Biochemist: The target is an EthD family reductase from Chloroflexota, possibly a single domain of it, and the binder is an antibody Fv, numbered sequentially along each chain.

Target: MTKFVVMFHHPQDTFIFENAYTDFLALVERMPDIERRQVVHLTGSPSGQAPFFRVMELYFKDHATMEKALLTPEGQEAGNELRRFGENGITMWYGDVYEDAGGSN

Starting design: VH: QVQLVQSGAEVKKPGASVKLSCKASGYTSDLYLIHWVRQAPGQSLEWLGWISILIGETQYSQKFQDRVTITRDTSARTSYMELSSLRSGDTAVYFCARQNIFSPLDGLLYWGKGTLVTVSS VL: DIQMTQSPDSLAVSLGERATINCKSSQSLIVNKAGDSALAWYQQKPGQPPKVLIYWASTRYSGVPDRFSASGSGTDFTLTISSLQAADVAVYYCHQNLIFPQTFGQGTKVEIK

Here is the predicted structure of the unmutated complex.
């Protein structure tokens, strides 16, 4: 399983951010082959303020499925909307997901 | 640093085919397209098509789709472009270039040095 | 297909003076609700591959000198070299990547007067 992650930095104007985010989310919802989507609203950090404002995580069966979804017209349209957050408004990465059962048994 | 290493110059006769290669070397991500673009002497750049190295999906210019085949070897991180039924008008430098998929950086960011193909009798 | 038309075809400018290159697309290049345009500018020197200068119509690529600037949206775009240097003698191309086939302008050759 592979995930693609968009981390949103703290915005200067939350109203402007939420309008752009809503448009981006609507485009992401049209993308094919997303197995699971998570949205994390960061609430804090052990060292103080949370390092990011919001995180969106898109899960795909594998790396090839992720690339194909990103190459679709829907994926490209979603990618074009990310420009609205500014050059320093987002950080993106992807990686293989390794998942085990919980620790207390 | 990403580098695109292209195969050497080719001299061909009309009617022949040519197959060119473009290898991505250095540290690279997997989310990219390789574009093939040619430039005849004194002329502008002309897009031929692109391929995804990982999944092999392609798009071709309609002008060339009957004569151009773009392929790849994923493990070698190499794209190939074959142009058939060569004519003198196909004399050009053939470039490969890399575009990142789903990136705030747009455009053809990395270019190979080009391969000269000369078609003459 | 989107046609890209540059003007002028060639331009002779004295060292230290301003060079201005125009590019017009046959269709709008707007890609999102913010009005960003899928337009890039390249510099090409003899015997070399093209080198990206500008993407998204106005954003300088990392390492590109401040004397290069660009503006425009939709169908009309401009590249400006505020103070021409000898190293800026090249052919300049605009490029759209909104739709396939991707297309380039015919080029503008910039020379020292």
């Amino acid at each position: 399983m592979t995930k693609f992650v968009v981390m949103f930095h703290h915005p200067q104007d939350t109203f402007i951010f939420e309008n752009a985010y809503t448009d981006f989310l609507a485009l992401v919802e049209r993308m094919p082959d997303i197995e699971r989507r998570q949205v994390v609203h960061l609430t804090g950090s052990p060292s103080g303020q949370a390092p990011f404002f919001r995180v969106m995580e898109l899960y795909f069966k594998d790396h090839a499925t992720m690339e194909k979804a990103l190459l679709t017209p829907e994926g490209q349209e979603a990618g074009n909307e990310l420009r609205r957050f500014g050059e320093n408004g987002i950080t993106m990465w992807y990686g293989d997901v390794y998942e085990d059962a919980g620790g207390s048994n | 640093q990403v580098q695109l290493v292209q195969s050497g110059a080719e001299v061909k006769k009309p009617g022949a085919s040519v197959k060119l290669s473009c290898k991505a070397s250095g540290y690279t991500s997997d989310l990219y397209l390789i574009h093939w673009v040619r430039q005849a002497p004194g002329q502008s750049l002309e897009w031929l098509g692109w391929i995804s190295i990982l999944i092999g999906e392609t798009q071709y210019s309609q002008k060339f789709q009957d004569r151009v085949t773009i392929t790849r070897d994923t493990s070698a991180r190499t794209s190939y472009m074959e142009l058939s039924s060569l004519r003198s008008g196909d004399t050009a430098v053939y470039f490969c270039a890399r575009q990142n998929i789903f990136s705030p950086l747009d455009g053809l960011l990395y270019w190979g040095k080009g391969t000269l193909v000369t078609v003459s009798s | 297909d989107i046609q890209m038309t540059q003007s002028p075809d060639s331009l002779a400018v004295s060292l230290g003076e301003r060079a201005t290159i125009n590019c017009k697309s046959s269709q709008s290049l707007i890609v999102n609700k913010a009005g960003d345009s899928a337009l890039a500018w390249y510099q090409q020197k003899p015997g070399q591959p093209p080198k990206v200068l500008i993407y998204w119509a106005s954003t300088r690529y990392s390492g590109v000198p401040d004397r290069f600037s660009a503006s425009g949206s939709g169908t009309d775009f401009t590249l400006t070299i505020s103070s021409l240097q000898a190293a800026d003698v090249a052919v300049y191309y605009c490029h759209q990547n909104l739709i396939f086939p991707q297309t380039f302008g015919q080029g503008t050759k910039v020379e020292i007067k």

How does the antibody sit?

Structural biologist: Every structure here, and every gain, loss or tie, is computed rather than measured. The Fv covers a mostly helical surface. Heavy-chain Leu31 and Phe102 meet a hydrophobic patch around the target's Leu70, while CDR-H2 lies along target residues His63 to Lys68. The light chain takes a polar edge that includes the target's Asp23, Asn80 and Arg83.

Biochemist: The first trial is heavy-chain Y32R/P104A. What happens?

Structural biologist: The predicted effect is negative. Arg32, like the tyrosine, only grazes target Glu67, and Ala104 trades a faint contact with target Met92 for one with Gln76. Removing proline may loosen CDR-H3, whose Phe102 loses target Gly75.

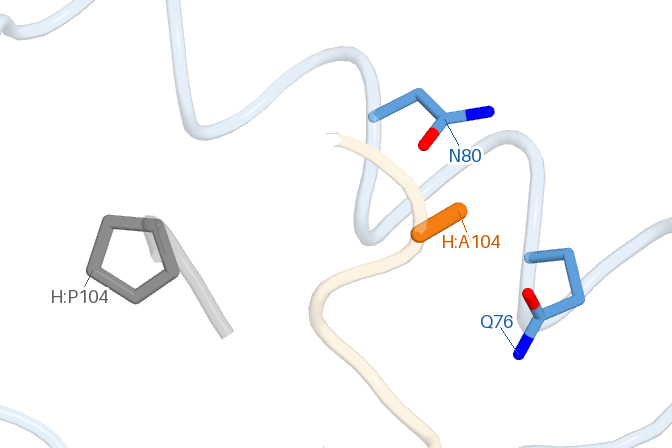
Heavy-chain P104A near target Gln76 and Asn80, with the old binder overlaid on the new pose; close-ups show old side chains gray, new ones orange and target residues blue. These views use one predicted model apiece and draw its polar contacts as dashes; a bond that most other predictions lack is treated as absent in the text.

Biochemist: What about heavy-chain I55F with light-chain D36E?

Structural biologist: That is far less likely to bind, by the model. Ile55 normally rests against target Ala64 and Lys68, and Asp36 against target Arg83. Both replacements are larger and might crowd their sites, but the variant has no reliable placement to examine.

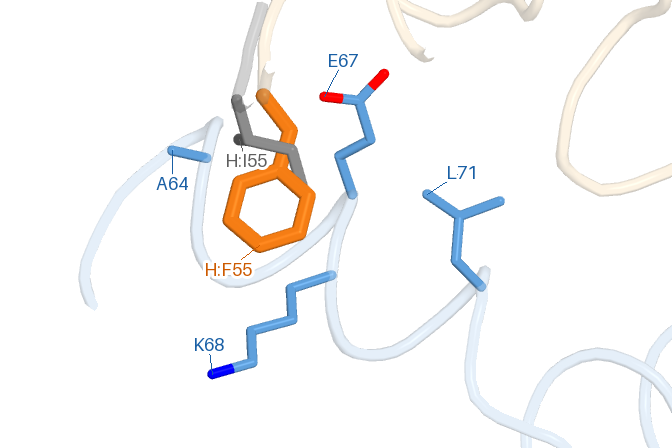
Heavy-chain I55F with target Ala64, Glu67, Lys68 and Leu71.

Biochemist: And heavy-chain L54Y/F102L with light-chain Y61F?

Structural biologist: The predicted effect is neutral. Tyr54 keeps target His63 and swaps Glu67 for Ala64. Leu102 retains only target Phe4 and Leu70 from the ring's broad footprint, perhaps offset by heavy-chain Pro104 and Leu105 reaching target Gln76 and Asn80. Position 61, in CDR-L2, stays off the interface.

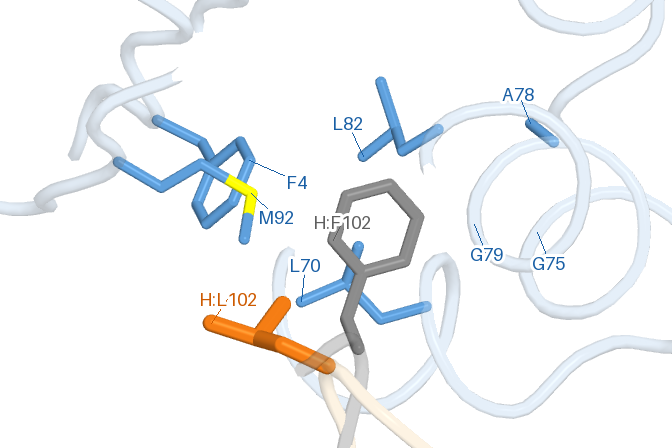
Heavy-chain F102L with target Phe4, Leu70, Gly75, Ala78, Gly79, Leu82 and Met92.

Biochemist: How does heavy-chain S52A/L54Y/I101L fare?

Structural biologist: It is expected to help, and becomes the parent sequence. Ala52 gives up a hydrogen bond to target Glu67, Tyr54 again lies against target His63 and Ala64, and Leu101 keeps target Leu71 while releasing Glu67 and Leu70. The contacts don't readily explain the gain, and no single substitution can be credited.

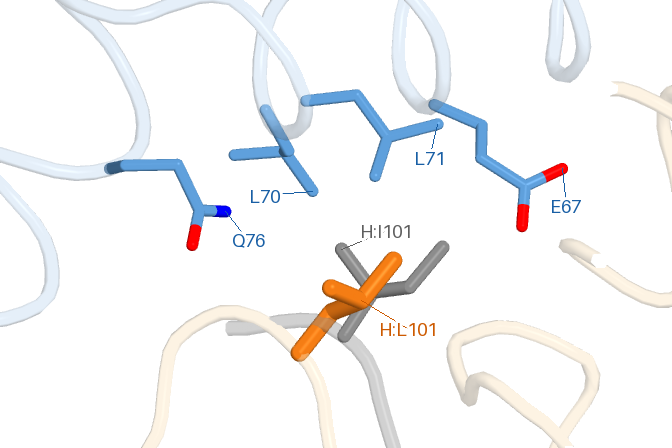
Heavy-chain I101L with target Glu67, Leu70, Leu71 and Gln76.

Biochemist: On that parent, what does heavy-chain L31R/Y54E do?

Structural biologist: The predicted effect is strongly negative. Leu31, in CDR-H1, nestles among target Phe4, Met66, Glu67, Leu70 and Tyr94. Arginine keeps only Tyr94 of these, though it hydrogen-bonds to target His63, and Glu54 loses target Ala64. Charges probably suit these nonpolar contacts poorly.

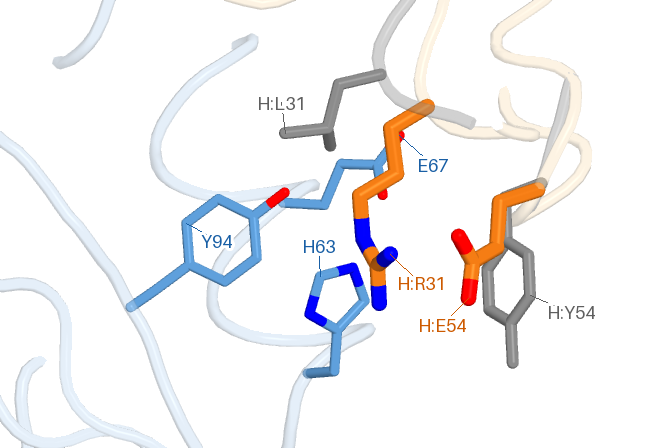
Heavy-chain L31R/Y54E with target His63, Glu67 and Tyr94, the old binder overlaid on the new pose.

Biochemist: What comes of heavy-chain L33T/A52M?

Structural biologist: Expect it to hurt badly. Both original residues sit lightly against target Leu71. Thr33 loses that touch, while Met52 presses closer. Methionine may be too bulky there, but the contacts alone don't account for so large a drop.

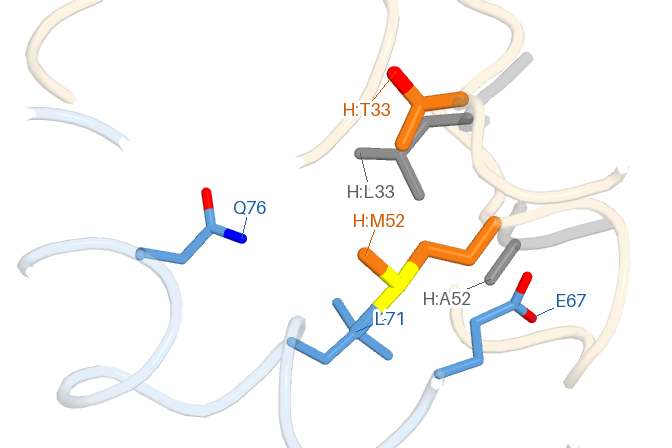
Heavy-chain L33T/A52M with target Glu67, Leu71 and Gln76.

Biochemist: And heavy-chain L31A/Y54W?

Structural biologist: By the model, binding becomes much less likely. Ala31 forms a backbone hydrogen bond to target Tyr94 but no longer reaches Phe4, Met66 or Leu70, presumably leaving that patch underfilled. Trp54 holds target His63 and loses Ala64.

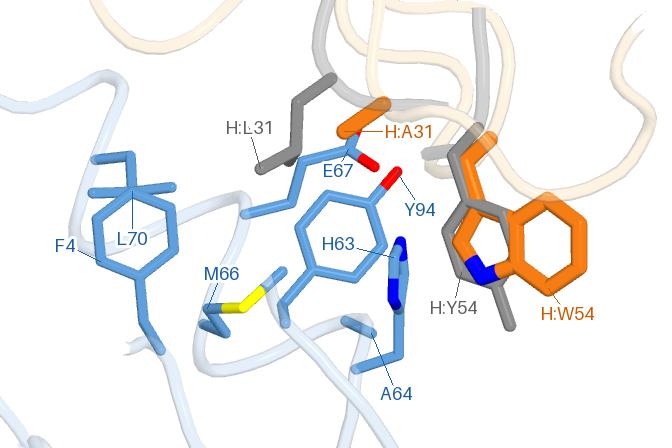
Heavy-chain L31A/Y54W with target Phe4, His63, Ala64, Met66, Glu67, Leu70 and Tyr94.

Biochemist: Take heavy-chain L105Y with light-chain A34Q.

Structural biologist: This pair is expected to hurt. Position 105 moves from target Glu87 to Asn80, while Gln34 meets target Arg84 just as alanine does. Heavy-chain Phe102 loses target Phe24 and Ala78, and Pro104 loses Leu82, so the tyrosine may be displacing CDR-H3.

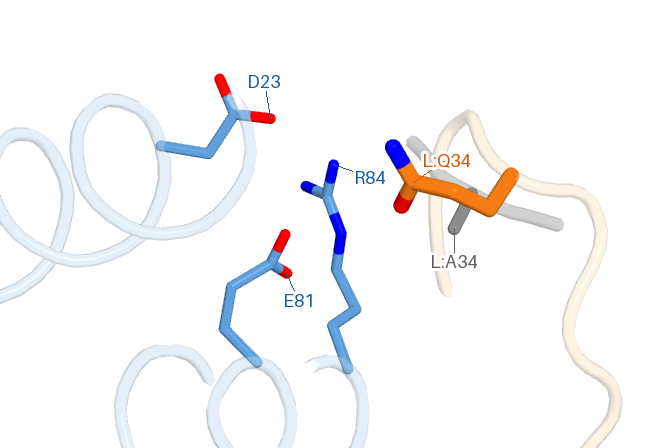
Light-chain A34Q with target Asp23, Glu81 and Arg84.

Biochemist: What about heavy-chain Y32N with light-chain T59D?

Structural biologist: The predicted effect is negative. Asp59 turns threonine's hydrogen bond with target Arg83 into a salt bridge, though exposed ion pairs often gain little in water. Asn32 remains marginal at target Glu67, and neighboring Leu31 loses target Phe4, so the tyrosine may help support CDR-H1.

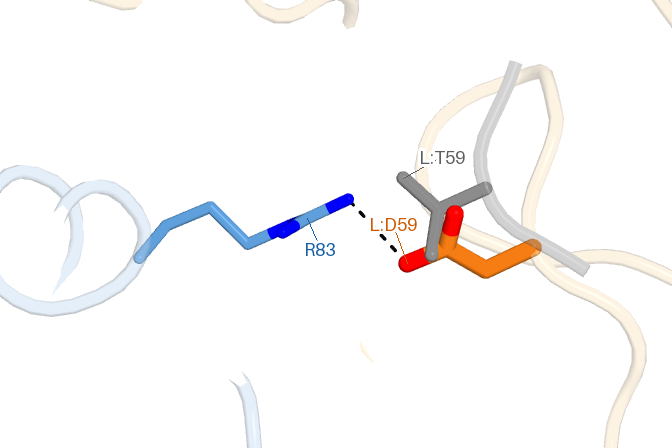
Light-chain T59D with target Arg83.

Biochemist: And heavy-chain Y32H/S103G with light-chain K33F?

Structural biologist: The model expects essentially no change. His32 drifts off target Glu67, and Gly103 skims target Gly79, Asn80 and Met92. Phe33 replaces the salt bridge to target Asp23 with packing against Asp23 and Glu81. Heavy-chain Leu101 gains contacts, including a backbone hydrogen bond to target Gln76, so gains and losses may cancel.

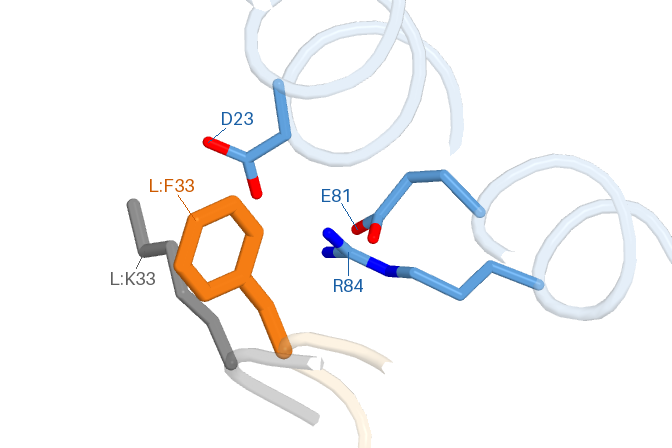
Light-chain K33F with target Asp23, Glu81 and Arg84.

Biochemist: What does heavy-chain S103G do alongside light-chain L98Y?

Structural biologist: The predicted effect is positive, and this is the new parent sequence. Gly103 exchanges serine's slight contact with target Leu82 for one with Asn80. Heavy-chain Leu101 again gains target Glu67, Leu70 and the Gln76 hydrogen bond, suggesting that glycine lets CDR-H3 settle differently. Position 98, in CDR-L3, has no lasting target contact either way, but could contribute indirectly.

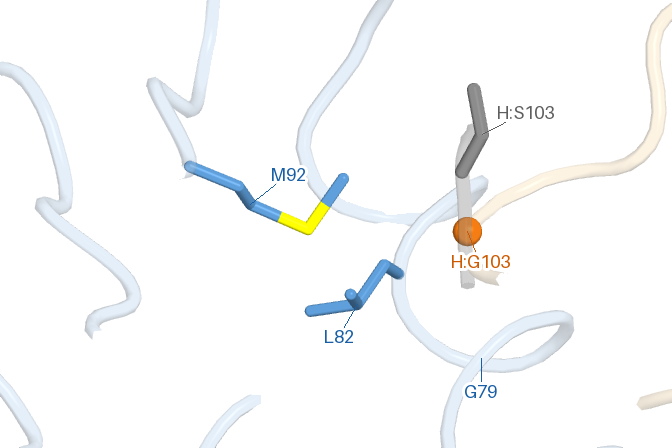
Heavy-chain S103G with target Gly79, Leu82 and Met92.

Biochemist: From there, how does heavy-chain A52S/F102L/D106K fare?

Structural biologist: It is expected to hurt severely. Ser52 restores the hydrogen bond to target Glu67, and Lys106, unlike the aspartate, forms a salt bridge with target Glu87. But Leu102 touches only target Phe4 and Tyr94, abandoning Leu70, Gly75, Gly79, Leu82 and Met92. The polar gains apparently cannot repay the lost packing.

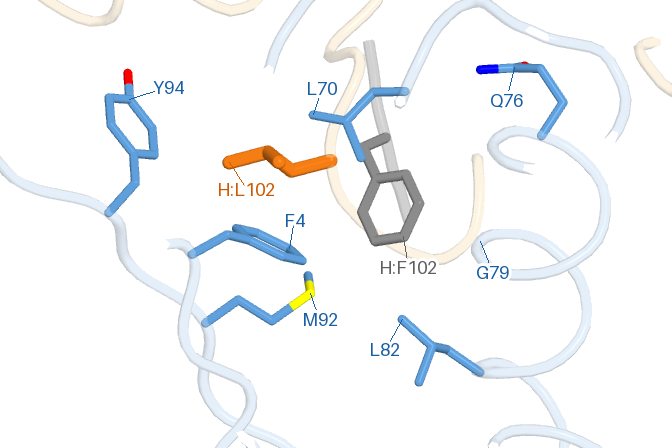
Heavy-chain F102L with target Phe4, Leu70, Gln76, Gly79, Leu82, Met92 and Tyr94.

Biochemist: And heavy-chain A52S/G103S, returning both to serine?

Structural biologist: Binding is less likely, by the model. Ser52 bonds to target Glu67 and Ser103 brushes target Leu82, but heavy-chain Leu101 loses Glu67 and its Gln76 hydrogen bond. That fits a role for glycine, though the reversions aren't separated.

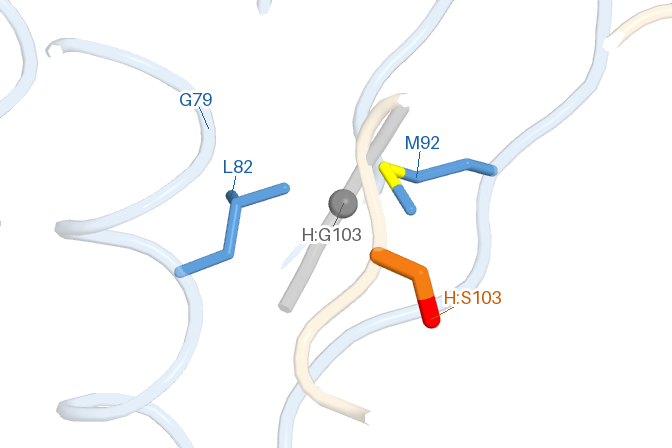
Heavy-chain G103S with target Gly79, Leu82 and Met92.

Biochemist: What about heavy-chain F102L/G103D?

Structural biologist: The predicted effect is negative. Leu102 keeps much of the hydrophobic patch but loses target Gly75 and Leu82. Asp103 makes no stable contact, and Leu101 lets go of target Glu67, Leu70 and Gln76. A side chain at 103 may disfavor the parent's loop shape.

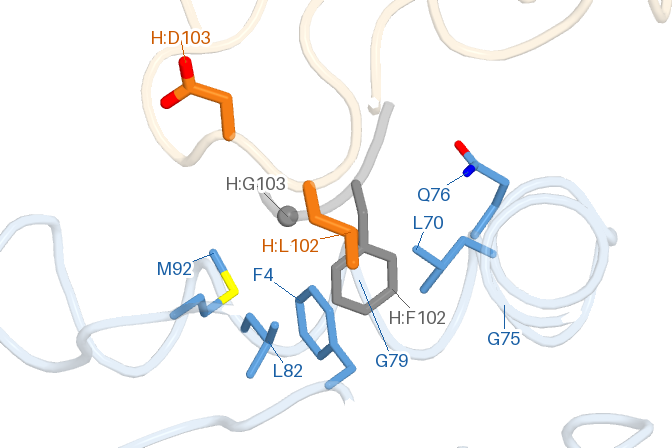
Heavy-chain F102L/G103D with target Phe4, Leu70, Gly75, Gln76, Gly79, Leu82 and Met92.

Biochemist: How about heavy-chain E57L/P104F?

Structural biologist: That is expected to hurt. Leu57, in CDR-H2, keeps a faint touch on target Leu71 and loses one on Lys68. Pro104 sits against target Leu82 and Arg83, whereas Phe104 turns to Gln76. As with alanine at 104, heavy-chain Phe102 loses target Gly75, hinting that proline positions the loop.

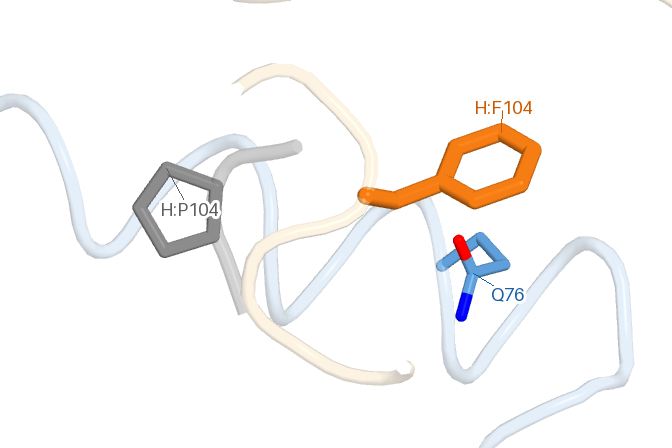
Heavy-chain P104F with target Gln76, the old binder overlaid on the new pose.

Biochemist: And heavy-chain Y54W with light-chain T59S?

Structural biologist: The model makes this less likely to bind. Trp54 again keeps target His63 without Ala64. Ser59 preserves the hydrogen bond to target Arg83, but light-chain Asp36 loses its salt bridge to that arginine. Either loss could matter.

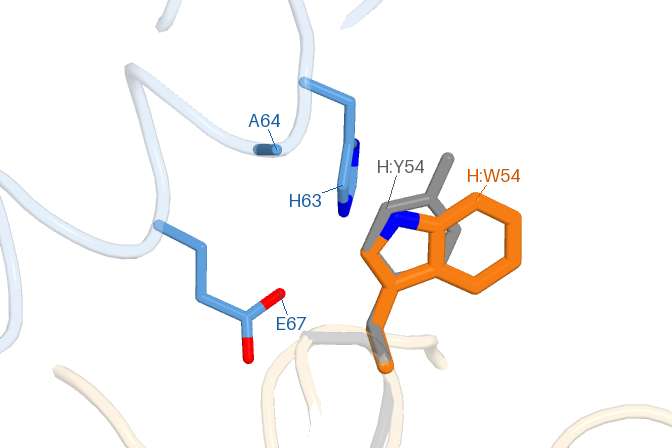
Heavy-chain Y54W with target His63, Ala64 and Glu67.

Biochemist: What happens with heavy-chain L31F/Y54H?

Structural biologist: The predicted effect is about neutral. Phe31 keeps leucine's contacts except target His63, so another large hydrophobic residue seems acceptable. His54 touches target His63 but not Ala64, suggesting that the Ala64 contact is dispensable.

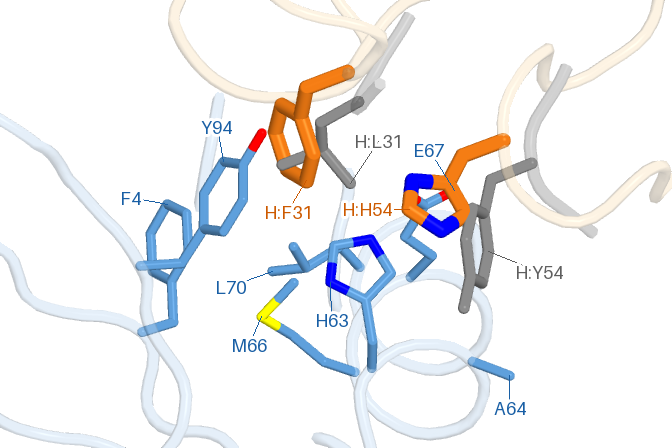
Heavy-chain L31F/Y54H with target Phe4, His63, Ala64, Met66, Glu67, Leu70 and Tyr94.

Biochemist: And heavy-chain Y54R/I55N with light-chain T59I?

Structural biologist: The combination is expected to hurt. Arg54 retains only target His63. Asn55 hydrogen-bonds to target Glu67 but surrenders isoleucine's packing against Ala64 and Lys68, and Ile59 cannot make threonine's hydrogen bond to target Arg83. The new bond probably falls short of covering those losses.

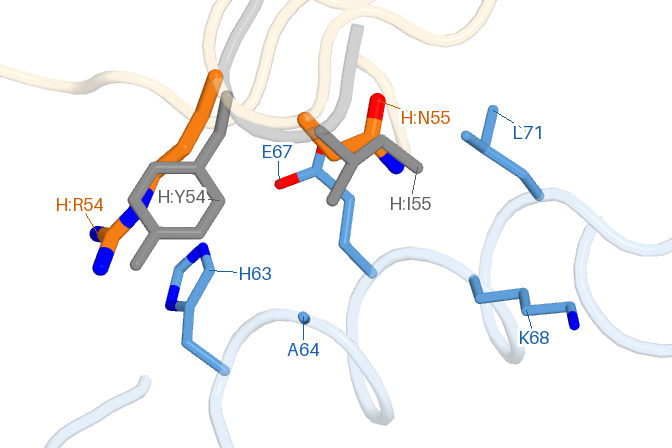
Heavy-chain Y54R/I55N with target His63, Ala64, Glu67, Lys68 and Leu71.

Biochemist: Which design comes out best overall?

Structural biologist: The one carrying heavy-chain S52A/L54Y/I101L/S103G and light-chain L98Y. By the model it is far more likely to bind than the start, with a moderately confident interface.

Final design: VH: QVQLVQSGAEVKKPGASVKLSCKASGYTSDLYLIHWVRQAPGQSLEWLGWIAIYIGETQYSQKFQDRVTITRDTSARTSYMELSSLRSGDTAVYFCARQNLFGPLDGLLYWGKGTLVTVSS VL: DIQMTQSPDSLAVSLGERATINCKSSQSLIVNKAGDSALAWYQQKPGQPPKVLIYWASTRYSGVPDRFSASGSGTDFTLTISSLQAADVAVYYCHQNYIFPQTFGQGTKVEIK

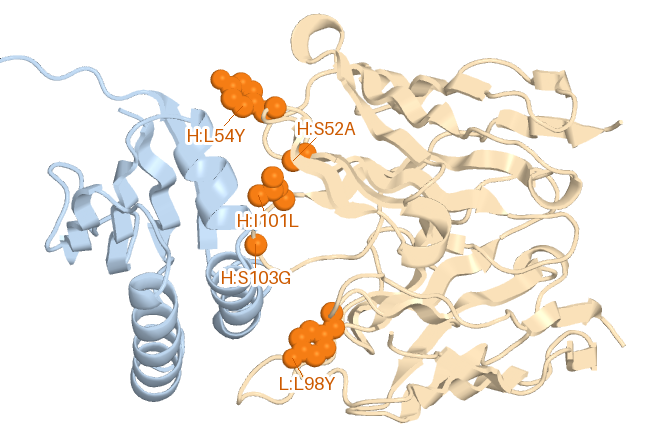
The final complex, with the target pale blue, the binder pale orange and side chains that differ from the start as orange spheres.

Biochemist: So what does this target want from a binder?

Structural biologist: The predictions favor large hydrophobic residues at heavy-chain 31 and 102, covering target Phe4, Met66, Leu70, Leu82, Met92 and Tyr94. Leucine or phenylalanine suits 31; phenylalanine is safest at 102, where leucine at best ties. Around it they favor Leu101 against target Leu70 and Leu71, a flexible Gly103 and a rigid Pro104. In CDR-H2 they favor a small Ala52, tyrosine or perhaps histidine at 54 against target His63, and Ile55 along the helix.

On the light chain, the favored design pairs Lys33 with target Asp23, and Asp36 and Thr59 with target Arg83. Since substitutions come in groups, these preferences are inferences. The predictions argue against shrinking or charging heavy-chain 31, adding bulk at heavy-chain 52, and giving up hydrophobic packing for a hydrogen bond or salt bridge.